The target is reactive intermediate/imine deaminase from Vibrionaceae.

Target sequence: MKVDVVFADSAPKAVGCYCHMAVIGNTGYISGQLPLDPISMKIEGETAKEQAIQSLNNLQAILNENGLSKESVAKTVIYLKYISDFSEVNEIYSSFFGSHTPARSCFSVQALPMNALVEIEAIVAI

Starting binder sequence: DNVERYRLKFTIEFEGETYNVSAYVIVKDDELSFIFSLENDDGVFFPDGDAEVEAIVREVAEEILQ

Predicted structure:
């Protein structure tokens, strides 16, 4: 079974040794989305709330370009710099997915790239 | 290269509420697509799939980009 790699023009450019999504069979693995503004390539927003909005917008861009919807998301992982930001980020996350409830992990890490407060990755059904 | 990207911020009124809109507009091969969120005092909303809201946002975005 062969792995196909996919890039999305409306998400922040994949700079480095990764793609926006890797596909094998009927499963897509979306790279963790930092809260980068796709135009400036800088972190958008100063709070975890603002950064979660941007990370989720970047995820939505990848979904759209691949003909997928939020309901295609089977699992997410939310990486937080500070676990105390969970409630604020969860409010944004819940608004984004609405009635759809992917499997989820959420935990804090010592650091995220570019001093981000939030990073969100997803696994999707294709 | 042949993809244009715009970050737009504006307001709309919908169902008696004023929303701040944050939108990315992507133009590729003469096709427009949008990624956007709305915010008011009650919170942040991601209204993808709401045709009425999307039409209002598209109209304002297209007017700005003319």
């Amino acid at each position: 079974m062969k792995v196909d790699v996919v890039f999305a023009d409306s998400a922040p450019k994949a700079v480095g040794c990764y793609c926006h999504m890797a596909v094998i069979g009927n499963t897509g693995y979306i790279s963790g989305q930092l809260p980068l503004d796709p135009i400036s390539m800088k972190i958008e927003g100063e709070t975890a709330k603002e950064q979660a909005i941007q990370s989720l917008n970047n995820l939505q861009a990848i979904l759209n370009e691949n003909g997928l919807s939020k309901e295609s998301v089977a699992k997410t992982v939310i990486y937080l710099k500070y676990i105390s930001d969970f409630s604020e980020v969860n409010e944004i996350y819940s608004s984004f997915f609405g009635s759809h409830t992917p499997a989820r992990s959420c935990f804090s890490v010592q650091a995220l790239p570019m001093n981000a407060l939030v990073e969100i990755e997803a696994i999707v059904a294709i | 290269d042949n993809v244009e990207r715009y970050r737009l911020k504006f307001t709309i009124e919908f169902e008696g509420e004023t929303y701040n809109v944050s939108a990315y507009v992507i133009v590729k091969d003469d096709e427009l697509s949008f990624i956007f969120s709305l915010e008011n005092d009650d919170g942040v909303f991601f209204p993808d799939g709401d045709a009425e809201v999307e039409a209002i946002v598209r109209e304002v975005a297209e007017e700005i980009l003319q």

All structures and changes in binding described here are computational predictions, and none has been checked by experiment.

## Variant 1: V3L

V3L, in the binder's first strand, leaves the modelled interface essentially unchanged, so the starting design remains the current lead. Val3 rests against the target's Asp9, and leucine does the same. The longer hydrophobic side chain finds no new partner, which probably explains the neutral result.

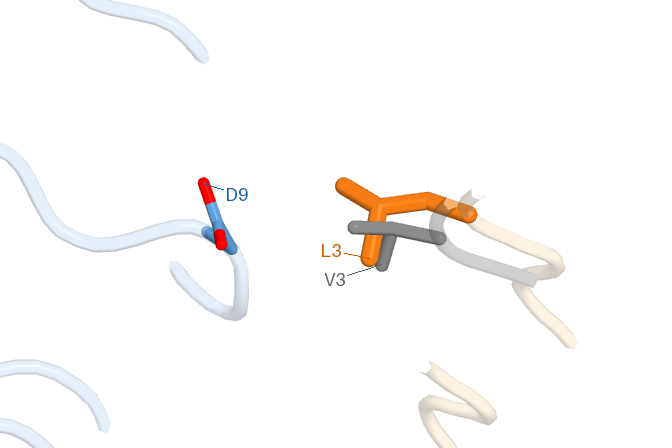
V3L beside target Asp9, with the old side chain in gray, the new one in orange and the target in blue. In every panel, a dashed line is a polar contact in that particular model; some don't hold up in repeat predictions, and the text doesn't count them.

## Variant 2: K9Y/Y24Q

The predicted effect of K9Y/Y24Q is negative, and the pair is dropped. Binder position 9 only grazes target Glu44 with either side chain. Tyr24, in the second strand, hydrogen-bonds to target Asp37 and Gln54 and lies against them, Pro38 and Ile39. Glutamine keeps only the Pro38 contact and bonds instead to the backbone of target Ser10. Binder Arg7 also trades its salt bridge with Glu44 for a hydrogen bond to Gln54. Losing the broad tyrosine ring is a plausible cause, although the mutations are not tested separately.

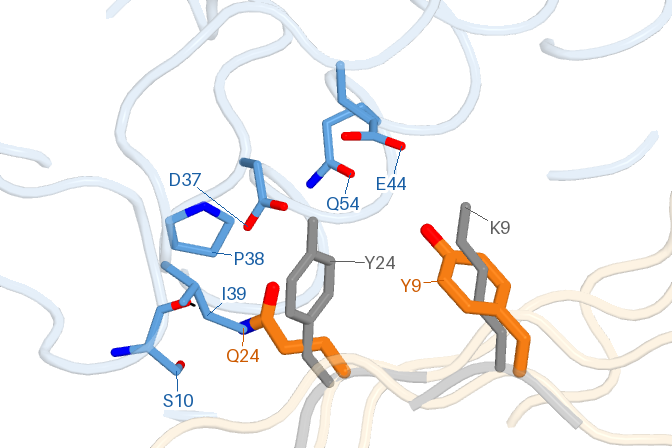
K9Y/Y24Q with target Ser10, Asp37, Pro38, Ile39, Glu44 and Gln54.

## Variant 3: R5Y/D48E

With R5Y/D48E the modelled interface deteriorates, and neither mutation is kept. In the first strand, tyrosine preserves Arg5's hydrogen bond to the target's Asp9 backbone and its contact with Ile39, and adds packing against Asp9, Ser10 and Pro38. In a binder loop, Glu48 abandons Asp48's salt bridge to target Lys70 and lies against Gln60. Extra contacts evidently do not guarantee a better design; losing the arginine's charge or the salt bridge may outweigh them.

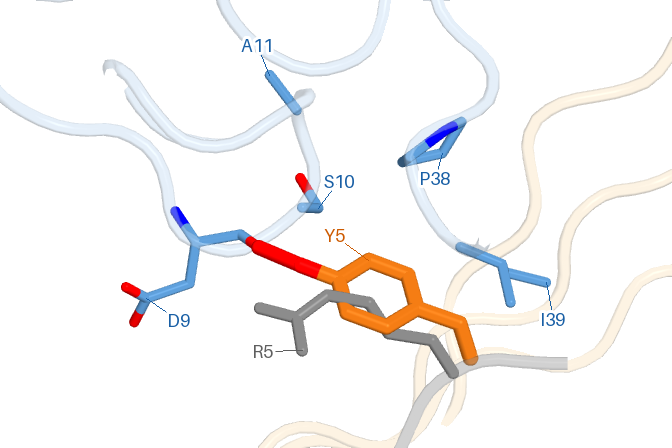
R5Y among target Asp9, Ser10, Ala11, Pro38 and Ile39.

## Variant 4: I26L/D48H

I26L/D48H improves the modelled interface and becomes the current lead. In the second strand, Ile26 touches only target Ser10, whereas leucine, branching farther from the backbone, also reaches Asp9. His48 gives up the salt bridge to target Lys70 and settles against Gln60, while binder Phe46 gains a backbone hydrogen bond to Lys70. Binder Val3 and Arg7 lose their packing against target Asp9 and Glu44, respectively. The Lys70 salt bridge thus appears dispensable, though either mutation could be responsible for the gain.

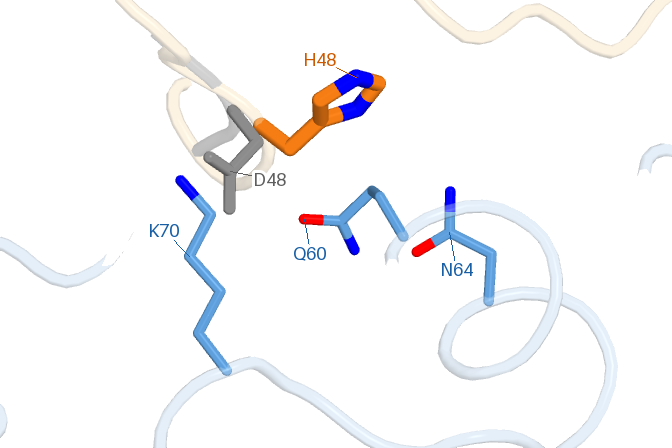
D48H near target Gln60, Asn64 and Lys70.

## Variant 5: Y24E/F46V

Y24E/F46V has a strongly negative predicted effect and is discarded. The variant cannot be placed reliably on the target, so its contacts are unknown. In the current lead, Tyr24 covers the target's Asp37 to Ile39 loop, and the binder's loop residue Phe46 sits against target Ile53, Ile92, Ser95 and Phe96. Removing these rings probably sacrifices much buried surface, and glutamate could also be repelled by Asp37.

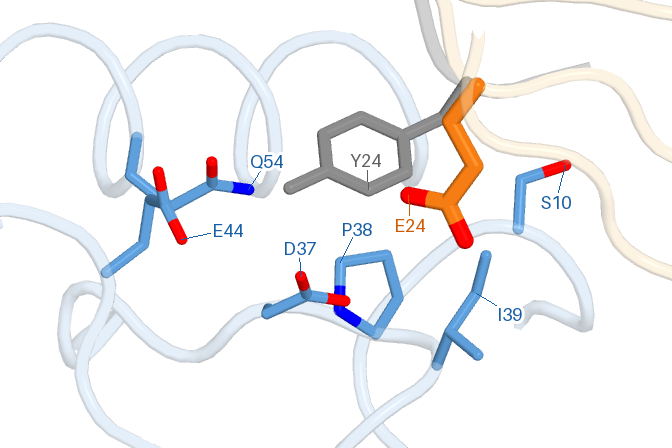
Y24E superimposed on the earlier design's pose, near target Asp37, Pro38, Ile39 and Gln54.

## Variant 6: V27I/I35T

For V27I/I35T the predicted effect is positive, and both mutations are carried forward. Binder position 27, in the second strand, has no stable target contact before or after. In the third strand, Thr35 retains isoleucine's packing against target Gln60 and Ala61 but lets go of Asn57, and neighbouring binder Phe34 gains a backbone hydrogen bond to target Asn64. A smaller, more polar side chain that is still β-branched may suit this largely polar helix face, although an indirect contribution from Ile27 cannot be excluded.

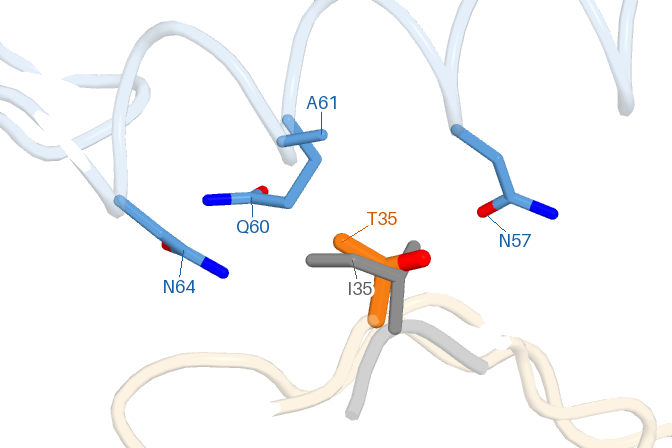
I35T facing target Asn57, Gln60, Ala61 and Asn64.

## Variant 7: R7Y/H48D

The modelled interface deteriorates sharply with R7Y/H48D, so the current lead stands. No dependable bound arrangement emerges. Arg7, in the binder's first strand, normally forms salt bridges with target Asp37 and Glu44, which neutral tyrosine cannot do. H48D replaces the histidine lying against target Gln60 with the original aspartate. Because the starting design docks with that aspartate, suspicion falls more on the loss of Arg7, but this remains an inference.

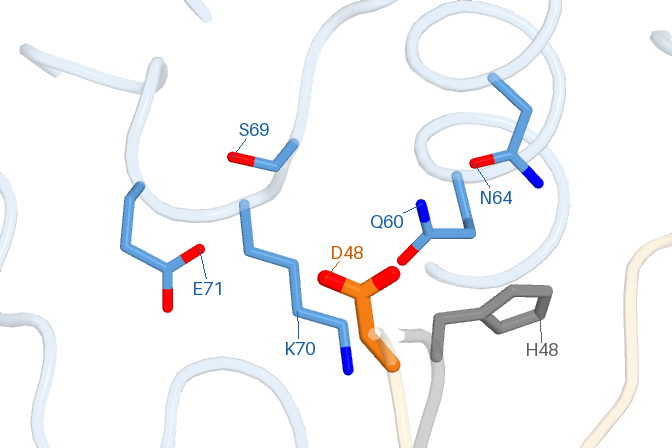
H48D with target Gln60, Asn64, Ser69, Lys70 and Glu71.

## Variant 8: R5E/L26V

R5E/L26V is set aside after a strongly negative predicted effect. Binder Glu5 still touches target Ile39 and forms a salt bridge with Lys13, but it cannot donate arginine's hydrogen bond to the Asp9 backbone. The shorter Val26 keeps target Ser10 and loses Asp9. Farther away, the hydrogen bonds from binder Tyr24 to target Asp37 and from binder Phe34 to target Asn64 disappear. Both mutations withdraw from Asp9, and the new salt bridge seems poor compensation.

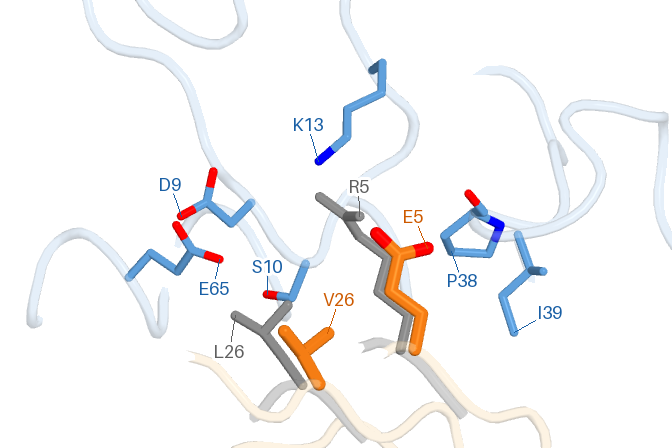
R5E/L26V near target Asp9, Ser10, Lys13 and Ile39.

## Variant 9: F36A/F46Y

The predicted effect of F36A/F46Y is neutral, and the current lead is retained. Binder position 36, in the third strand, only skims target Asn57 whether large or small. Tyr46 stays against target Ser95 and Phe96 but leaves Ile53 and Ile92, and the backbone hydrogen bond to Lys70 passes to binder His48. The site appears to tolerate another aromatic ring, with no sign that the added hydroxyl helps.

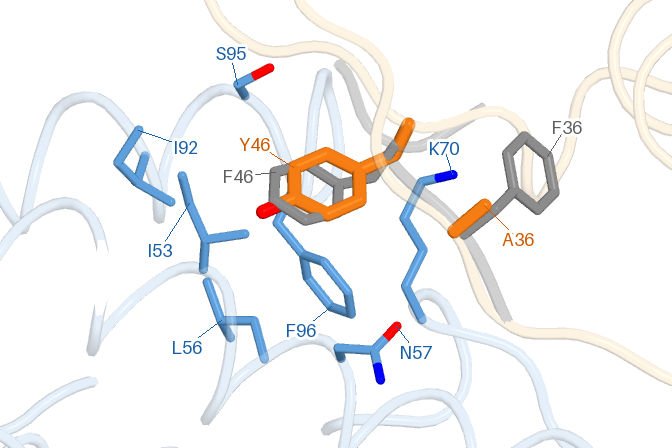
F36A/F46Y with target Ile53, Asn57, Lys70, Ile92, Ser95 and Phe96.

## Variant 10: T35S/E39D

Under T35S/E39D the modelled interface deteriorates greatly, and neither mutation survives. Each removes a single carbon from a third-strand side chain. Ser35 hydrogen-bonds to the target's Asn57 backbone and keeps Ala61, but loses Gln60. Asp39 no longer makes Glu39's salt bridge to target Lys49, presumably because it is too short, and binder Tyr24 slips off target Ile39. Even conservative substitutions can be costly, apparently because reach matters as well as chemical class.

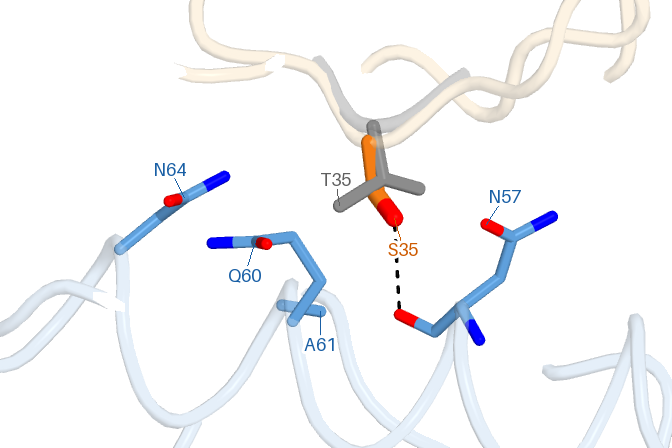
T35S beside target Asn57, Gln60, Ala61 and Asn64.

## Variant 11: S37H

S37H has a positive predicted effect and joins the current lead. The binder's Ser37, in the third strand, hardly reaches target Ile53 and Asn57, whereas histidine lies against Ile53. Because this mutation comes alone, it can take the credit. Its ring probably fills space that serine leaves empty, extending the cover that binder Val44 and Phe46 already give this hydrophobic residue.

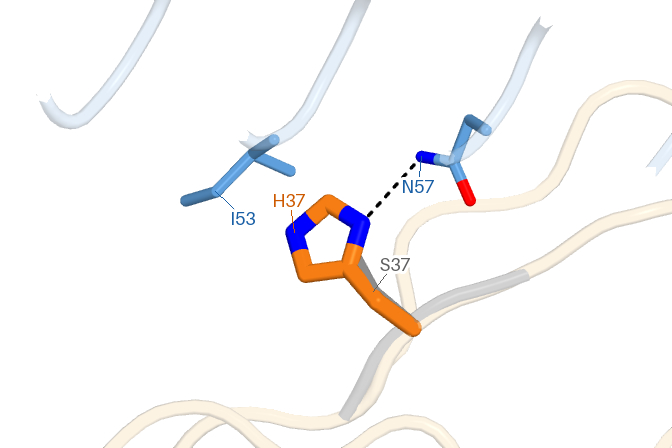
S37H next to target Ile53 and Asn57.

## Variant 12: T35Q/F46L

T35Q/F46L makes the modelled interface deteriorate severely and is rejected. With no trustworthy placement of the variant, only the old contacts offer clues. Glutamine may be too long for the spot where binder Thr35 meets target Gln60 and Ala61. Leucine remains hydrophobic but lacks the flat ring that binder Phe46 presents to target Ile53, Ile92 and Phe96. Either change, or both, could be responsible.

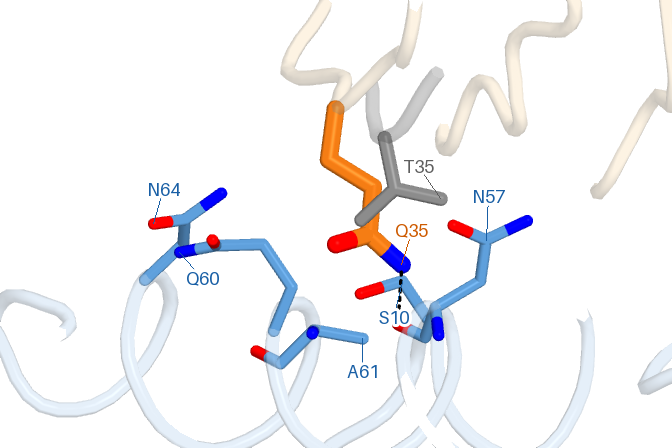
T35Q with target Ser10, Asn57, Gln60, Ala61 and Asn64.

## Variant 13: Y24M/H37L

The predicted effect of Y24M/H37L is strongly negative, leaving the current lead in place. Binder Met24 still touches target Pro38 and Ile39 but, lacking a hydroxyl, loses the hydrogen bonds to Asp37 and Gln54. Binder Leu37 scarcely reaches target Ile53. In addition, binder Val44 leaves target Ile92, and His48 loses a hydrogen bond it makes to target Gln60 in the current lead. Hydrophobic bulk alone seems unable to replace this pair of polar rings.

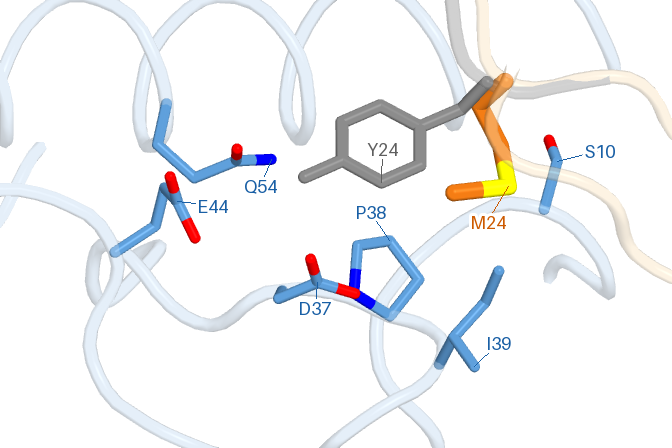
Y24M among target Asp37, Pro38, Ile39 and Gln54.

## Variant 14: R5P

With R5P alone, the modelled interface deteriorates sharply, so arginine stays. Proline keeps the contact with target Ile39 but loses the hydrogen bond to the Asp9 backbone, and binder His48 no longer hydrogen-bonds to target Gln60. Proline also lacks a backbone NH and fits poorly within β-strands, so the damage may reflect a distorted first strand as well as the missing arginine.

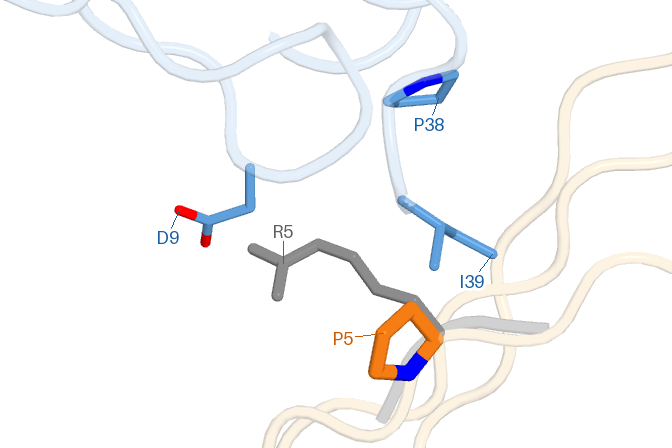
R5P beside target Asp9, Pro38 and Ile39.

## Variant 15: Y24K/H48T

Y24K/H48T gives a large negative predicted effect and is not adopted. Binder Lys24 forms a salt bridge with target Asp37 and hydrogen-bonds to Gln54, but tyrosine's packing is gone. Thr48 touches target Gln60 without histidine's hydrogen bond, and binder Arg7 loses its salt bridge to target Glu44. Lysine supplies polar contacts at position 24 where methionine supplies packing; the results suggest that both are needed, although each variant carries a second mutation.

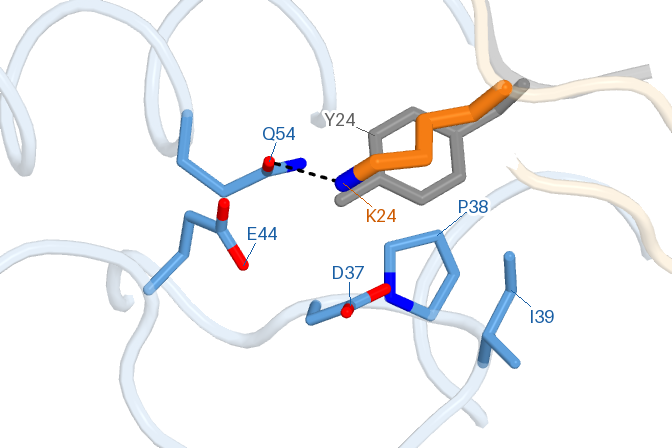
Y24K with target Asp37, Pro38, Ile39, Glu44 and Gln54.

## Variant 16: Y24T/F36L

The modelled interface deteriorates greatly with Y24T/F36L, which is dropped. Binder Thr24 merely brushes target Pro38 and makes none of tyrosine's hydrogen bonds, while Leu36, like phenylalanine, stays at the fringe of target Asn57. Binder Thr35 picks up Asn57, but Phe46 loses its backbone bond to target Lys70. Since position 36 accepts alanine in variant 9, the small side chain at 24 is the likelier cause.

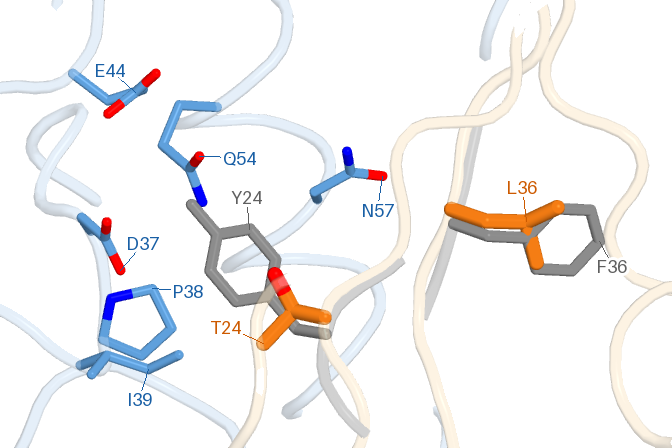
Y24T/F36L near target Asp37, Pro38, Ile39, Gln54 and Asn57.

## Variant 17: D30G

D30G makes no appreciable difference to the modelled interface and is not carried forward. Position 30 lies in a binder loop, where neither aspartate nor glycine holds a lasting contact with the target. That presumably explains why removing a charge and adding flexibility matter so little here.

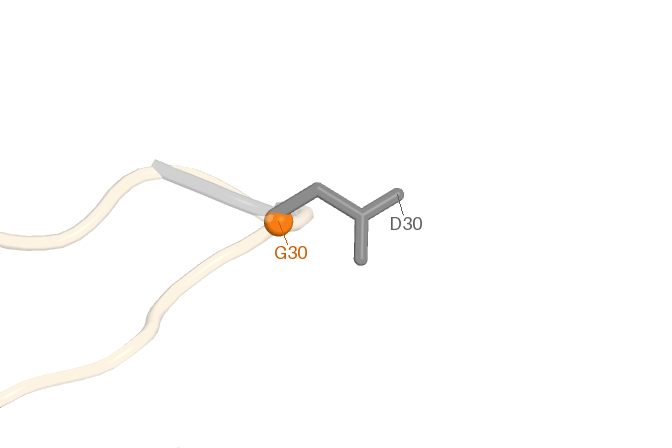
D30G, with no target residue close enough to be drawn.

## Variant 18: F46V/H48Y

For F46V/H48Y the predicted effect is strongly negative, and the current lead holds. Binder Val46 keeps target Phe96 but no longer reaches Ile53 or Ile92, and it takes over binder Val44's backbone bond to target Ser95. Tyr48 hydrogen-bonds to target Asn57, lies against Gln60 and Phe96, and inherits the backbone bond to Lys70. Binder Thr35 and Val44 gain contacts with target Asn57 and Lys49, respectively. These additions apparently cannot make up for taking the ring off the hydrophobic patch.

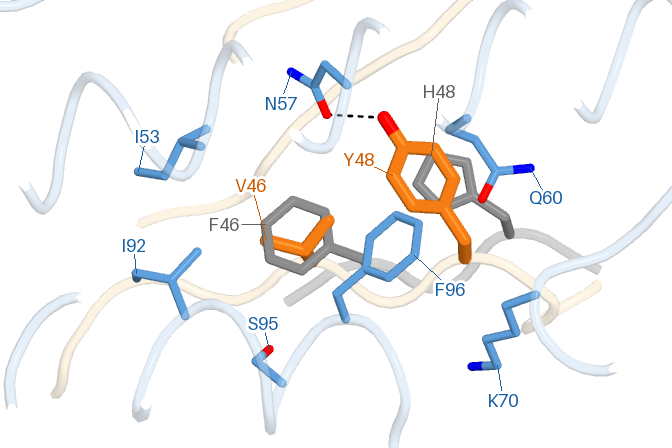
F46V/H48Y with target Ile53, Asn57, Gln60, Lys70, Ile92, Ser95 and Phe96.

## Variant 19: L26N/T35Y

L26N/T35Y causes the modelled interface to deteriorate and is not kept. Binder Asn26 retains target Ser10 but loses Asp9. Tyr35 stretches to Ser10, hydrogen-bonding to its backbone, and touches target Asn57 and Ala61 while leaving Gln60. Binder Val3 regains Asp9, but Arg5 now sits close to the target's Lys13. Repulsion between these positive charges, together with the lost packing, may outweigh the new contacts.

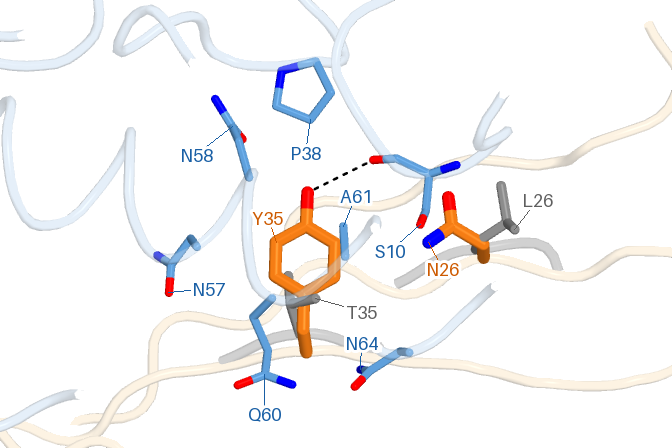
L26N/T35Y near target Ser10, Asn57, Gln60 and Ala61.

## The best design and what the target wants

The best design is variant 11, which carries I26L/V27I/I35T/S37H/D48H. Its interface is modelled with confidence and is predicted to be far better than that of the starting design.

Final binder sequence: DNVERYRLKFTIEFEGETYNVSAYVLIKDDELSFTFHLENDDGVFFPHGDAEVEAIVREVAEEILQ

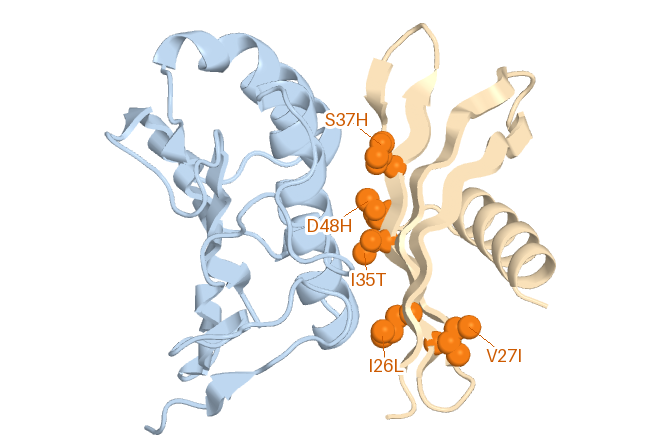
The whole final complex, with the target in pale blue, the binder in pale orange and the side chains that differ from the start as orange spheres.

The predictions favor a binder built around aromatic anchors. Tyr24 combines packing over target Pro38 and Ile39 with hydrogen bonds to Asp37 and Gln54. Phe46, supported by Val44, covers the hydrophobic patch of target Ile53, Ile92 and Phe96; tyrosine also appears acceptable there. Every variant with a non-aromatic residue at either anchor fares worse, though always alongside another mutation.

Around the anchors, the favored design uses long charged side chains: binder Arg5 for the target's Asp9 backbone, Arg7 for Asp37 and Glu44, Glu39 for Lys49, and Lys28, which is never varied, for Asp9. Its other contacts call for moderate size: leucine at 26 against target Asp9 and Ser10, threonine at 35 against Gln60 and Ala61, histidine at 37 against Ile53, and histidine at 48 against Gln60. Of these, only His37 is predicted to help in a test of its own.

The predictions argue against removing the anchor rings, putting proline in the first strand, shortening or reversing the charged contacts, and giving up established packing for a new hydrogen bond or salt bridge.